A binder to this MarR family winged helix-turn-helix transcriptional regulator from Scopulibacillus faces a largely helical surface on which nonpolar side chains lie among acidic and basic ones. It must cover the former without leaving the charges of the latter buried and unpaired.

The target sequence is: MDIRKQINVEVTGSQSHLLQILEHYGPLKMSEVADHLQISLGGATSLVDRLHKINLVERLRSDEDRRVVKVALTDKGLKYLLDLREATNDVLKHYYKKLTPEELIEFERLCRKLFE

The starting binder, a nanobody (VHH), is: QVQLVESGGGLVQAGGSLRLSCAASGRTSIIGIMGWFRQAQGKEREFVATILWNSGTTYYTNSVKGRFTISRDDATNTVYLQMNSLKPEDTAIYYCAADRGRIFMPGLLPEDYNYWGQGTQVTVSS

Predicted starting complex, target first:
Amino acid sequence: MDIRKQINVEVTGSQSHLLQILEHYGPLKMSEVADHLQISLGGATSLVDRLHKINLVERLRSDEDRRVVKVALTDKGLKYLLDLREATNDVLKHYYKKLTPEELIEFERLCRKLFE
Amino acid sequence: QVQLVESGGGLVQAGGSLRLSCAASGRTSIIGIMGWFRQAQGKEREFVATILWNSGTTYYTNSVKGRFTISRDDATNTVYLQMNSLKPEDTAIYYCAADRGRIFMPGLLPEDYNYWGQGTQVTVSS
């Protein structure tokens, strides 16, 4: 494993998880972000601030209640997620080439069993 | 929601060719993988081909390698399956499928996909 990838995994892991949650659920209140990530509200705010600074997320005020602020993906945030998946798949592709299609199907079934 | 609509199925003689199309609409920005599966009468739905949307990386089942080609068109959010040198054993209902994609899951299982088309019949006569 590339040492640069190891260094980036810790920083990317929390950021990518937050982005994935926003991709799946759409705009969320900060409390909902904290709940999904199982972290404190302060931790969620800090992570959102970092992602906002680099334009991967944005803050939206609700039309129904202007006191409510929700966090949402930007187009740049969505592109970051897609690029991350592509980079991961490129690494995994080298390992998948060692397997026949039948073996890869069985590998995928085992992975689903372990993670589902 | 994502909606998928297949077209291009039909009856063809052995050795012939067909091109299947699958047009995606709705929240297409969430699509990271698309694939084709098929189900012959009395059999389970089986993997045919998959394509990773951004990289273009493809996977094929052994029985179709060299004969079938999966491809995509960004502009129309459409995936294609070009089927050449068709054999009677290729007779099946062909389903288009789409999903966001997951690490460790290159998309060879039906369970990887949340969105499905209604299917298009391909019949290859001897």

Residues are numbered sequentially along each chain, not by an antibody scheme. Every structure and binding effect described here is computed, not measured. Each round modifies the parent, the best design up to that point, and is compared with it.

## Round 1: R27→N

R27→N probably makes no difference to predicted binding. Neither arginine nor asparagine holds a steady contact with the target from this CDR1 position, so there is little to gain or lose locally. Binder L109 slips away from target R112 without evident cost. The parent is retained.

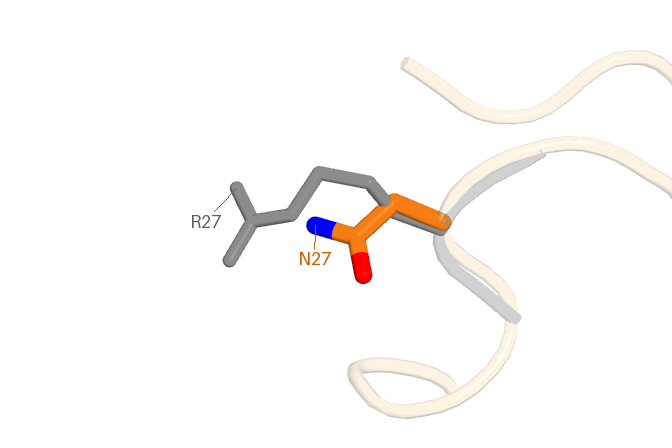
R27→N, with the old side chain gray and the new one orange; target residues, blue in the close-ups, are too distant to appear here. In every panel, a dashed line is a polar contact in that particular model; the text counts only contacts that most of the models share.

## Round 2: R100→Q

What R100→Q does, in the model, is leave binding about as it was. In CDR3, the arginine lies against target E23 and hydrogen-bonds to H24, whereas the shorter, neutral glutamine rests on target L82. Binder W53 and L109 gain backbone hydrogen bonds to target E86 and E108, respectively, while binder M105 leaves E108. These exchanges seem to balance, and the parent stands.

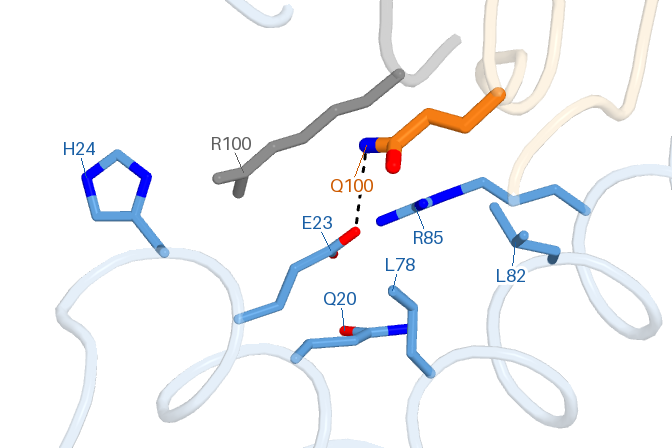
R100→Q with target E23, H24, L82 and their neighbors.

## Round 3: P106→N and L108→I

Taken together, P106→N and L108→I appear to disfavor predicted binding strongly. In the parent, these CDR3 residues cover a mostly nonpolar patch: P106 meets target Y96, L104 and E108, while L108 meets target L104 and I105 and forms a backbone hydrogen bond to E108. The variant cannot be placed reliably. Asparagine adds polarity and removes proline's backbone constraint, but this round cannot separate the two substitutions. Neither is kept.

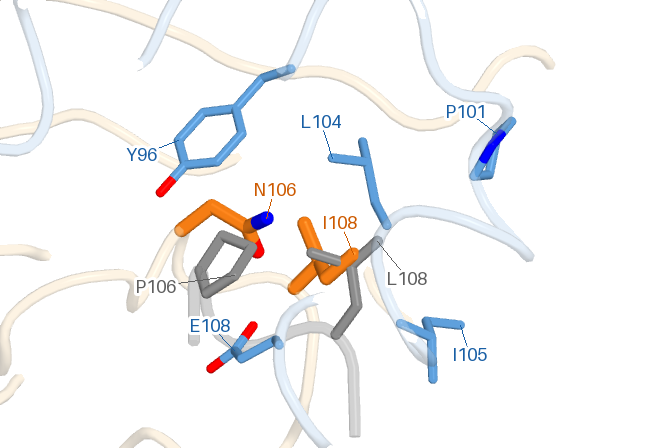
P106→N and L108→I with target Y96, P101, L104, I105 and E108.

## Round 4: I30→L and L52→D

The computed effect of I30→L with L52→D is roughly neutral. In CDR1, leucine reaches target L78, where isoleucine has no steady partner. In CDR2, L52 only grazes target N89, and its replacement puts a negative charge near target E86. Binder R27 gains a salt bridge to target D75, and binder F104 a backbone hydrogen bond to target Y96. The gains may offset the repulsion, and the parent is unchanged.

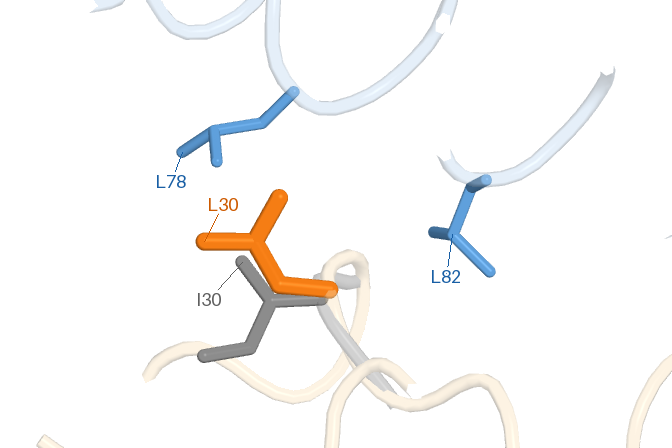
I30→L with target L78 and L82.

## Round 5: L108→I

Under L108→I alone, predicted affinity for the target goes down. The parent's leucine fits against target L104 and I105, but the isoleucine variant has no dependable bound arrangement and is discarded. Since the two are isomers, shape is the likely cause: branching next to the backbone may disturb the fit or the hydrogen bond to target E108. The milder loss than in round 3 suggests that P106→N adds harm there.

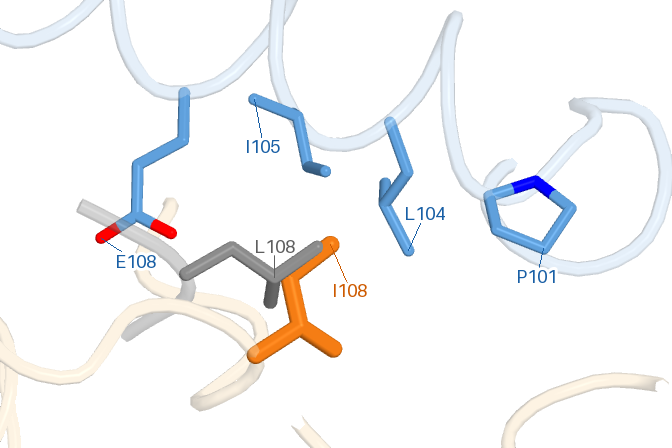
L108→I with target P101, L104, I105 and E108.

## Round 6: G107→A

After G107→A, the binder is expected to bind more loosely. The CDR3 glycine only brushes target E108, yet adding a methyl group leaves the complex poorly defined. Its contacts do not explain this. Glycine may permit a backbone turn that positions the flanking binder residues P106 and L108, and it is retained.

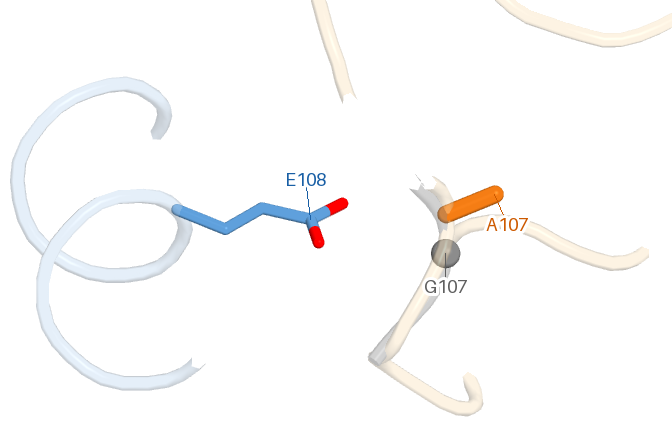
G107→A with target E108.

## Round 7: N54→L

N54→L probably impairs modelled binding severely. The CDR2 asparagine lies against target E86, and with leucine no convincing complex emerges. An amide can donate hydrogen bonds to a carboxylate and leucine's side chain cannot, so a nonpolar group plausibly suits this acidic spot poorly. The parent keeps N54.

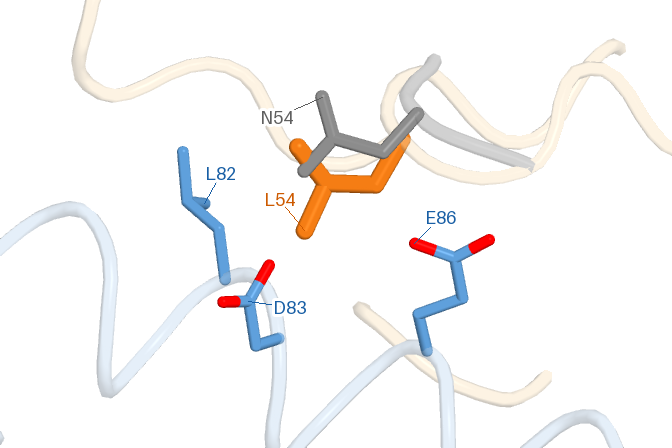
N54→L with target L82, D83 and E86.

## Round 8: S55→Q and I103→T

What S55→Q and I103→T do, as computed, is leave binding much the same. In CDR2, glutamine keeps serine's contact with target E86, extends to D90 and adds a backbone hydrogen bond to E86, as does binder W53. In CDR3, threonine touches target T88 just as isoleucine does. The extra contacts bring no evident net benefit, and the pair is not adopted.

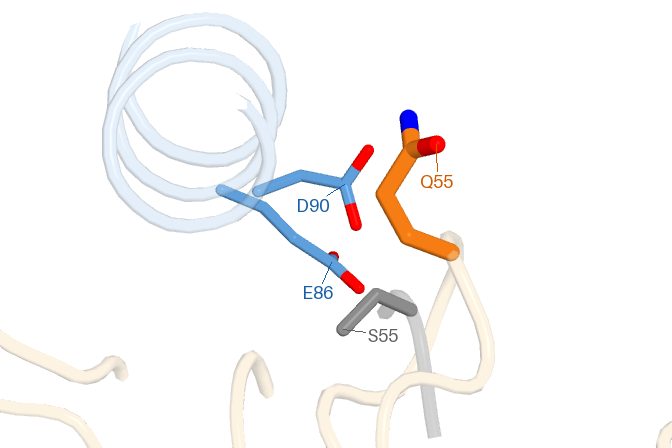
S55→Q with target E86 and D90.

## Round 9: Y59→D

Taken on its own, Y59→D appears to disfavor binding in the model. The CDR2 tyrosine sits against target Y96 and L104, the patch that binder P106 also covers. With aspartate, the binder's position becomes uncertain. A short, charged side chain presumably cannot replace a broad ring on this nonpolar surface, and Y59 stays.

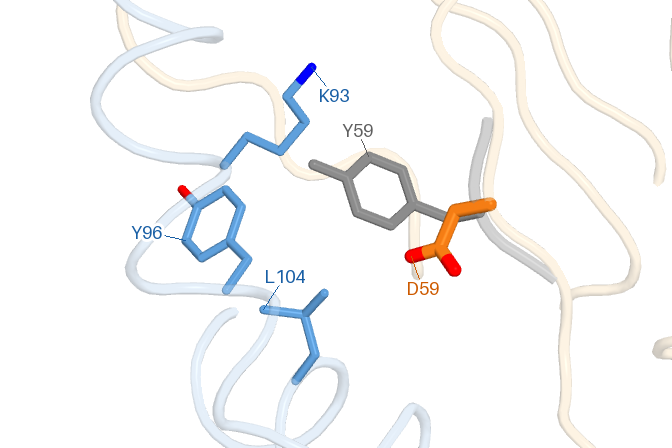
Y59→D with target K93, Y96 and L104.

## Round 10: S29→F and W53→R

The predicted effect of S29→F with W53→R is favorable. In CDR1, serine scarcely reaches target L78, whereas phenylalanine spreads across D75, L78 and K79. In CDR2, tryptophan has no steady contact, while arginine forms a backbone hydrogen bond to target E86 and brings positive charge to an acidic region.

Binder R27 also pairs with target D75, and binder I30 and L52 meet target L82 and D90, respectively, although binder R100 loses its packing against target E23. Either substitution could contribute, and both enter the new parent.

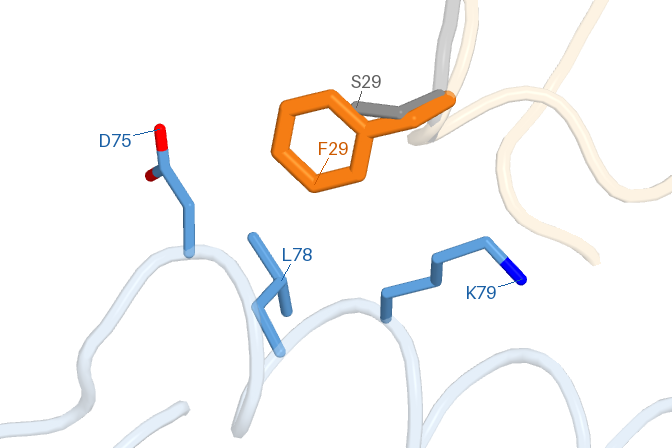
S29→F with target D75, L78 and K79.

## Round 11: F104→N and E111→T

Under F104→N and E111→T, predicted affinity falls sharply. In the parent's CDR3, F104 nestles among target L92, C111 and F115 with a backbone hydrogen bond to N89, and E111 makes a backbone hydrogen bond to target R112. The variant yields no trustworthy complex and is dropped. Removing an aromatic ring from nonpolar surroundings is the more obvious suspect, but neither substitution is tested alone.

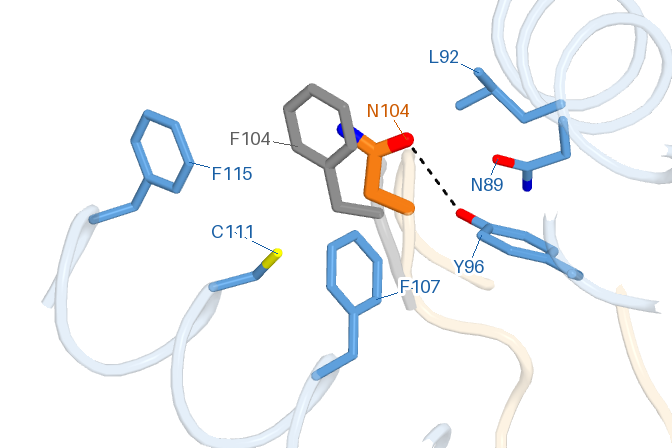
F104→N and E111→T with target N89, L92, C111, F115 and their neighbors.

## Round 12: L52→P

After L52→P, the binder is predicted to bind far more loosely. Leucine now lies along target E86 and D90, and proline holds neither. Binder F29 loses target K79, binder I30 shifts from target L82 to L78, and binder N54 loses a hydrogen bond to target D83. A new salt bridge from binder R53 to D83 does not compensate.

Because aspartate is tolerated here in round 4, albeit in an earlier parent and with a second substitution, proline's backbone restriction is the likelier cause. L52 is kept.

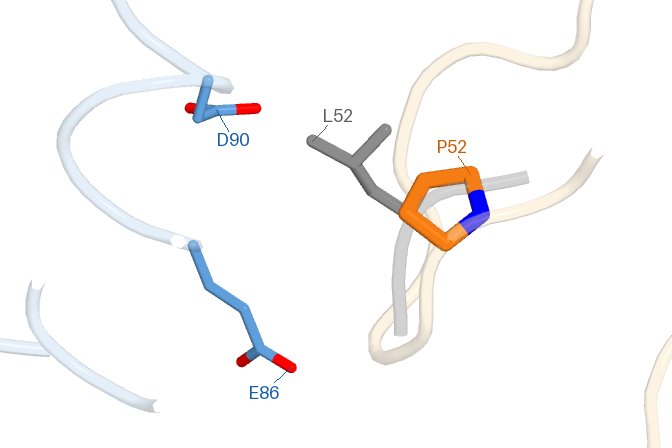
L52→P with target E86 and D90.

## Round 13: D112→L

D112→L probably improves binding, according to the model. This CDR3 aspartate forms a salt bridge with target R112 but also sits near the like-charged target E108. Leucine lies against both, and relief of the repulsion together with the new packing seems to outweigh the lost ion pair.

Binder L108 gains target P101, and binder L109 a backbone hydrogen bond to target E108. Binder I30 leaves target L82, and binder R53 and E111 lose their backbone hydrogen bonds to the target. This variant becomes the parent.

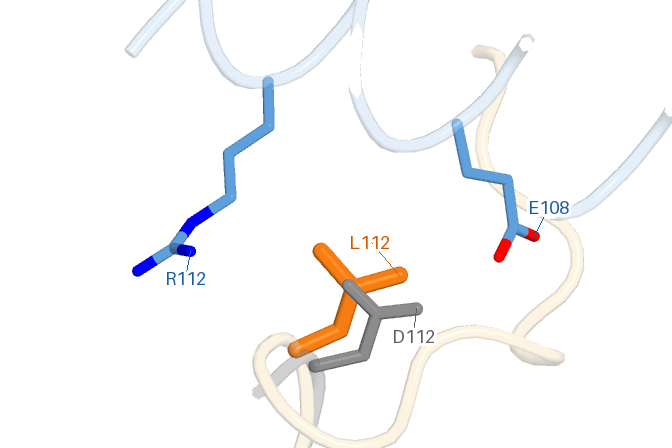
D112→L with target E108 and R112.

## Round 14: I103→P

What I103→P does is boost predicted binding. The contact made by this CDR3 position moves from target T88 to R85. Binder F104 gains a backbone hydrogen bond to target Y96 while losing F115, and binder E111 takes over from M105 against target R112. Threonine shows no such benefit in the paired change of round 8, so proline may help by holding the loop in a suitable shape. It is carried forward.

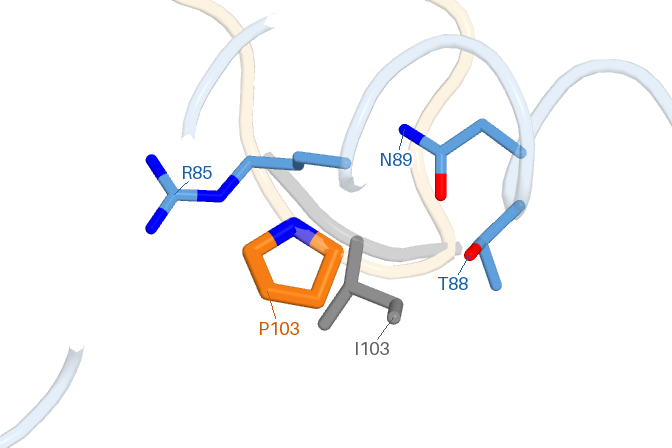
I103→P with target R85, T88 and N89.

## Round 15: F29→I and S55→T

Taken together, F29→I and S55→T appear to disfavor computed binding. Isoleucine keeps none of the ring's contacts with target D75, L78 and K79, although binder I30 moves onto L78. Threonine keeps the backbone hydrogen bond to target E86, trades a hydrogen bond to D90 for another to E86, and lies against both. Losing the ring is the more plausible cause, though it is not isolated. The parent stands.

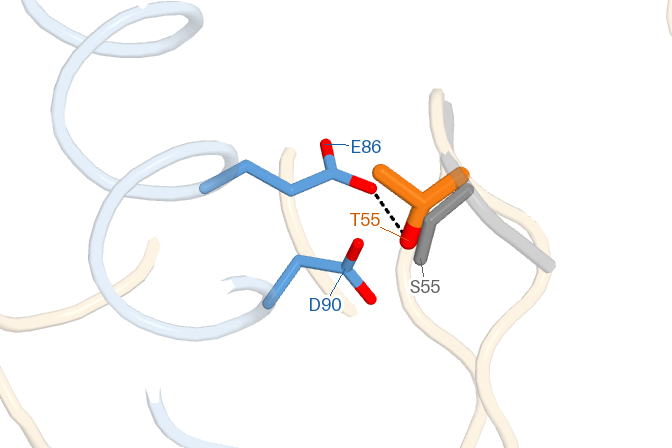
S55→T with target E86 and D90.

## Round 16: L108→Y

The predicted effect of L108→Y is detrimental. Tyrosine preserves leucine's contacts with target P101, L104 and I105 and the backbone hydrogen bond to E108. The losses lie elsewhere, as binder Y59 leaves target L104 and binder E111 leaves target R112. The bulkier ring may displace neighboring parts of the interface, and it is not adopted.

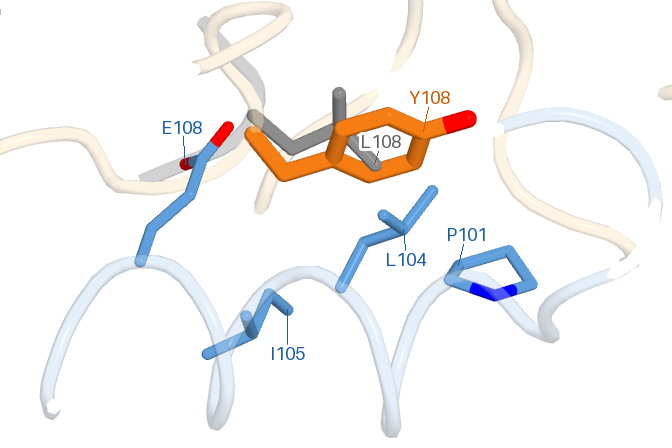
L108→Y with target P101, L104, I105 and E108.

## Round 17: L108→N

Under L108→N, modelled affinity drops steeply. Asparagine resembles leucine in outline but presents an amide to the nonpolar target residues P101, L104 and I105, and no reliable binding mode is found. With the isoleucine and tyrosine results, this suggests that the position needs both leucine's shape and its hydrophobicity. The parent is retained.

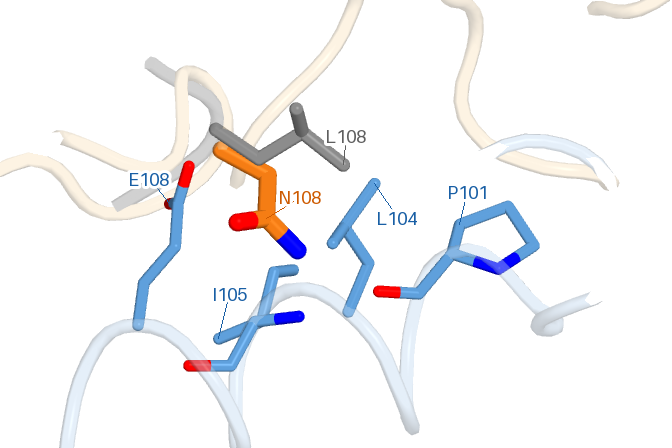
L108→N with target P101, L104, I105 and E108.

## What the target favors

The best design is that of round 14, which carries S29→F, W53→R, I103→P and D112→L. It has a confidently modelled interface and is predicted to bind far better than the starting nanobody.

Its sequence is: QVQLVESGGGLVQAGGSLRLSCAASGRTFIIGIMGWFRQAQGKEREFVATILRNSGTTYYTNSVKGRFTISRDDATNTVYLQMNSLKPEDTAIYYCAADRGRPFMPGLLPELYNYWGQGTQVTVSS

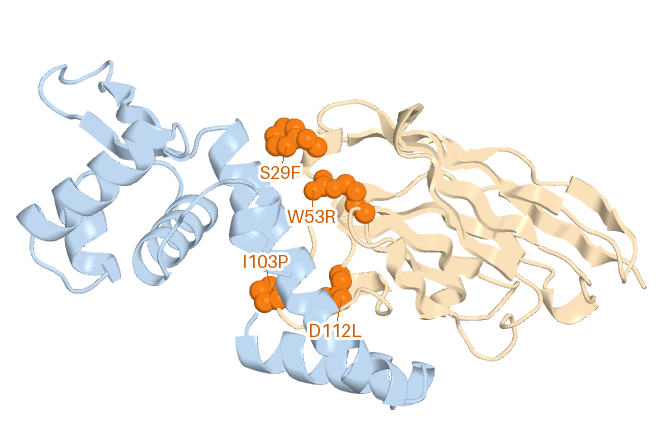
The final complex, with the target pale blue, the binder pale orange and the side chains that differ from the start as orange spheres.

The predictions favor nonpolar cover for the target's Y96, P101, L104 and I105, supplied chiefly by binder Y59, P106 and L108, with leucine preferred at 108 over every alternative tried. Binder F104 against target L92 and binder F29 across target D75, L78 and K79 also seem to suit aromatic rings, although that evidence comes from paired substitutions.

Along the target's acidic D83, E86 and D90, they favor hydrogen-bonding CDR2 residues, particularly binder N54, accompanied by S55 and T57. Beside target E108 and R112, leucine at binder position 112 is preferred to an aspartate that attracts one and repels the other. CDR3 appears to benefit from proline at 103 and glycine at 107.

The predictions disfavor short polar or charged side chains on the nonpolar patch, leucine at binder position 54, proline at 52, and either added bulk or branching next to the backbone at 108.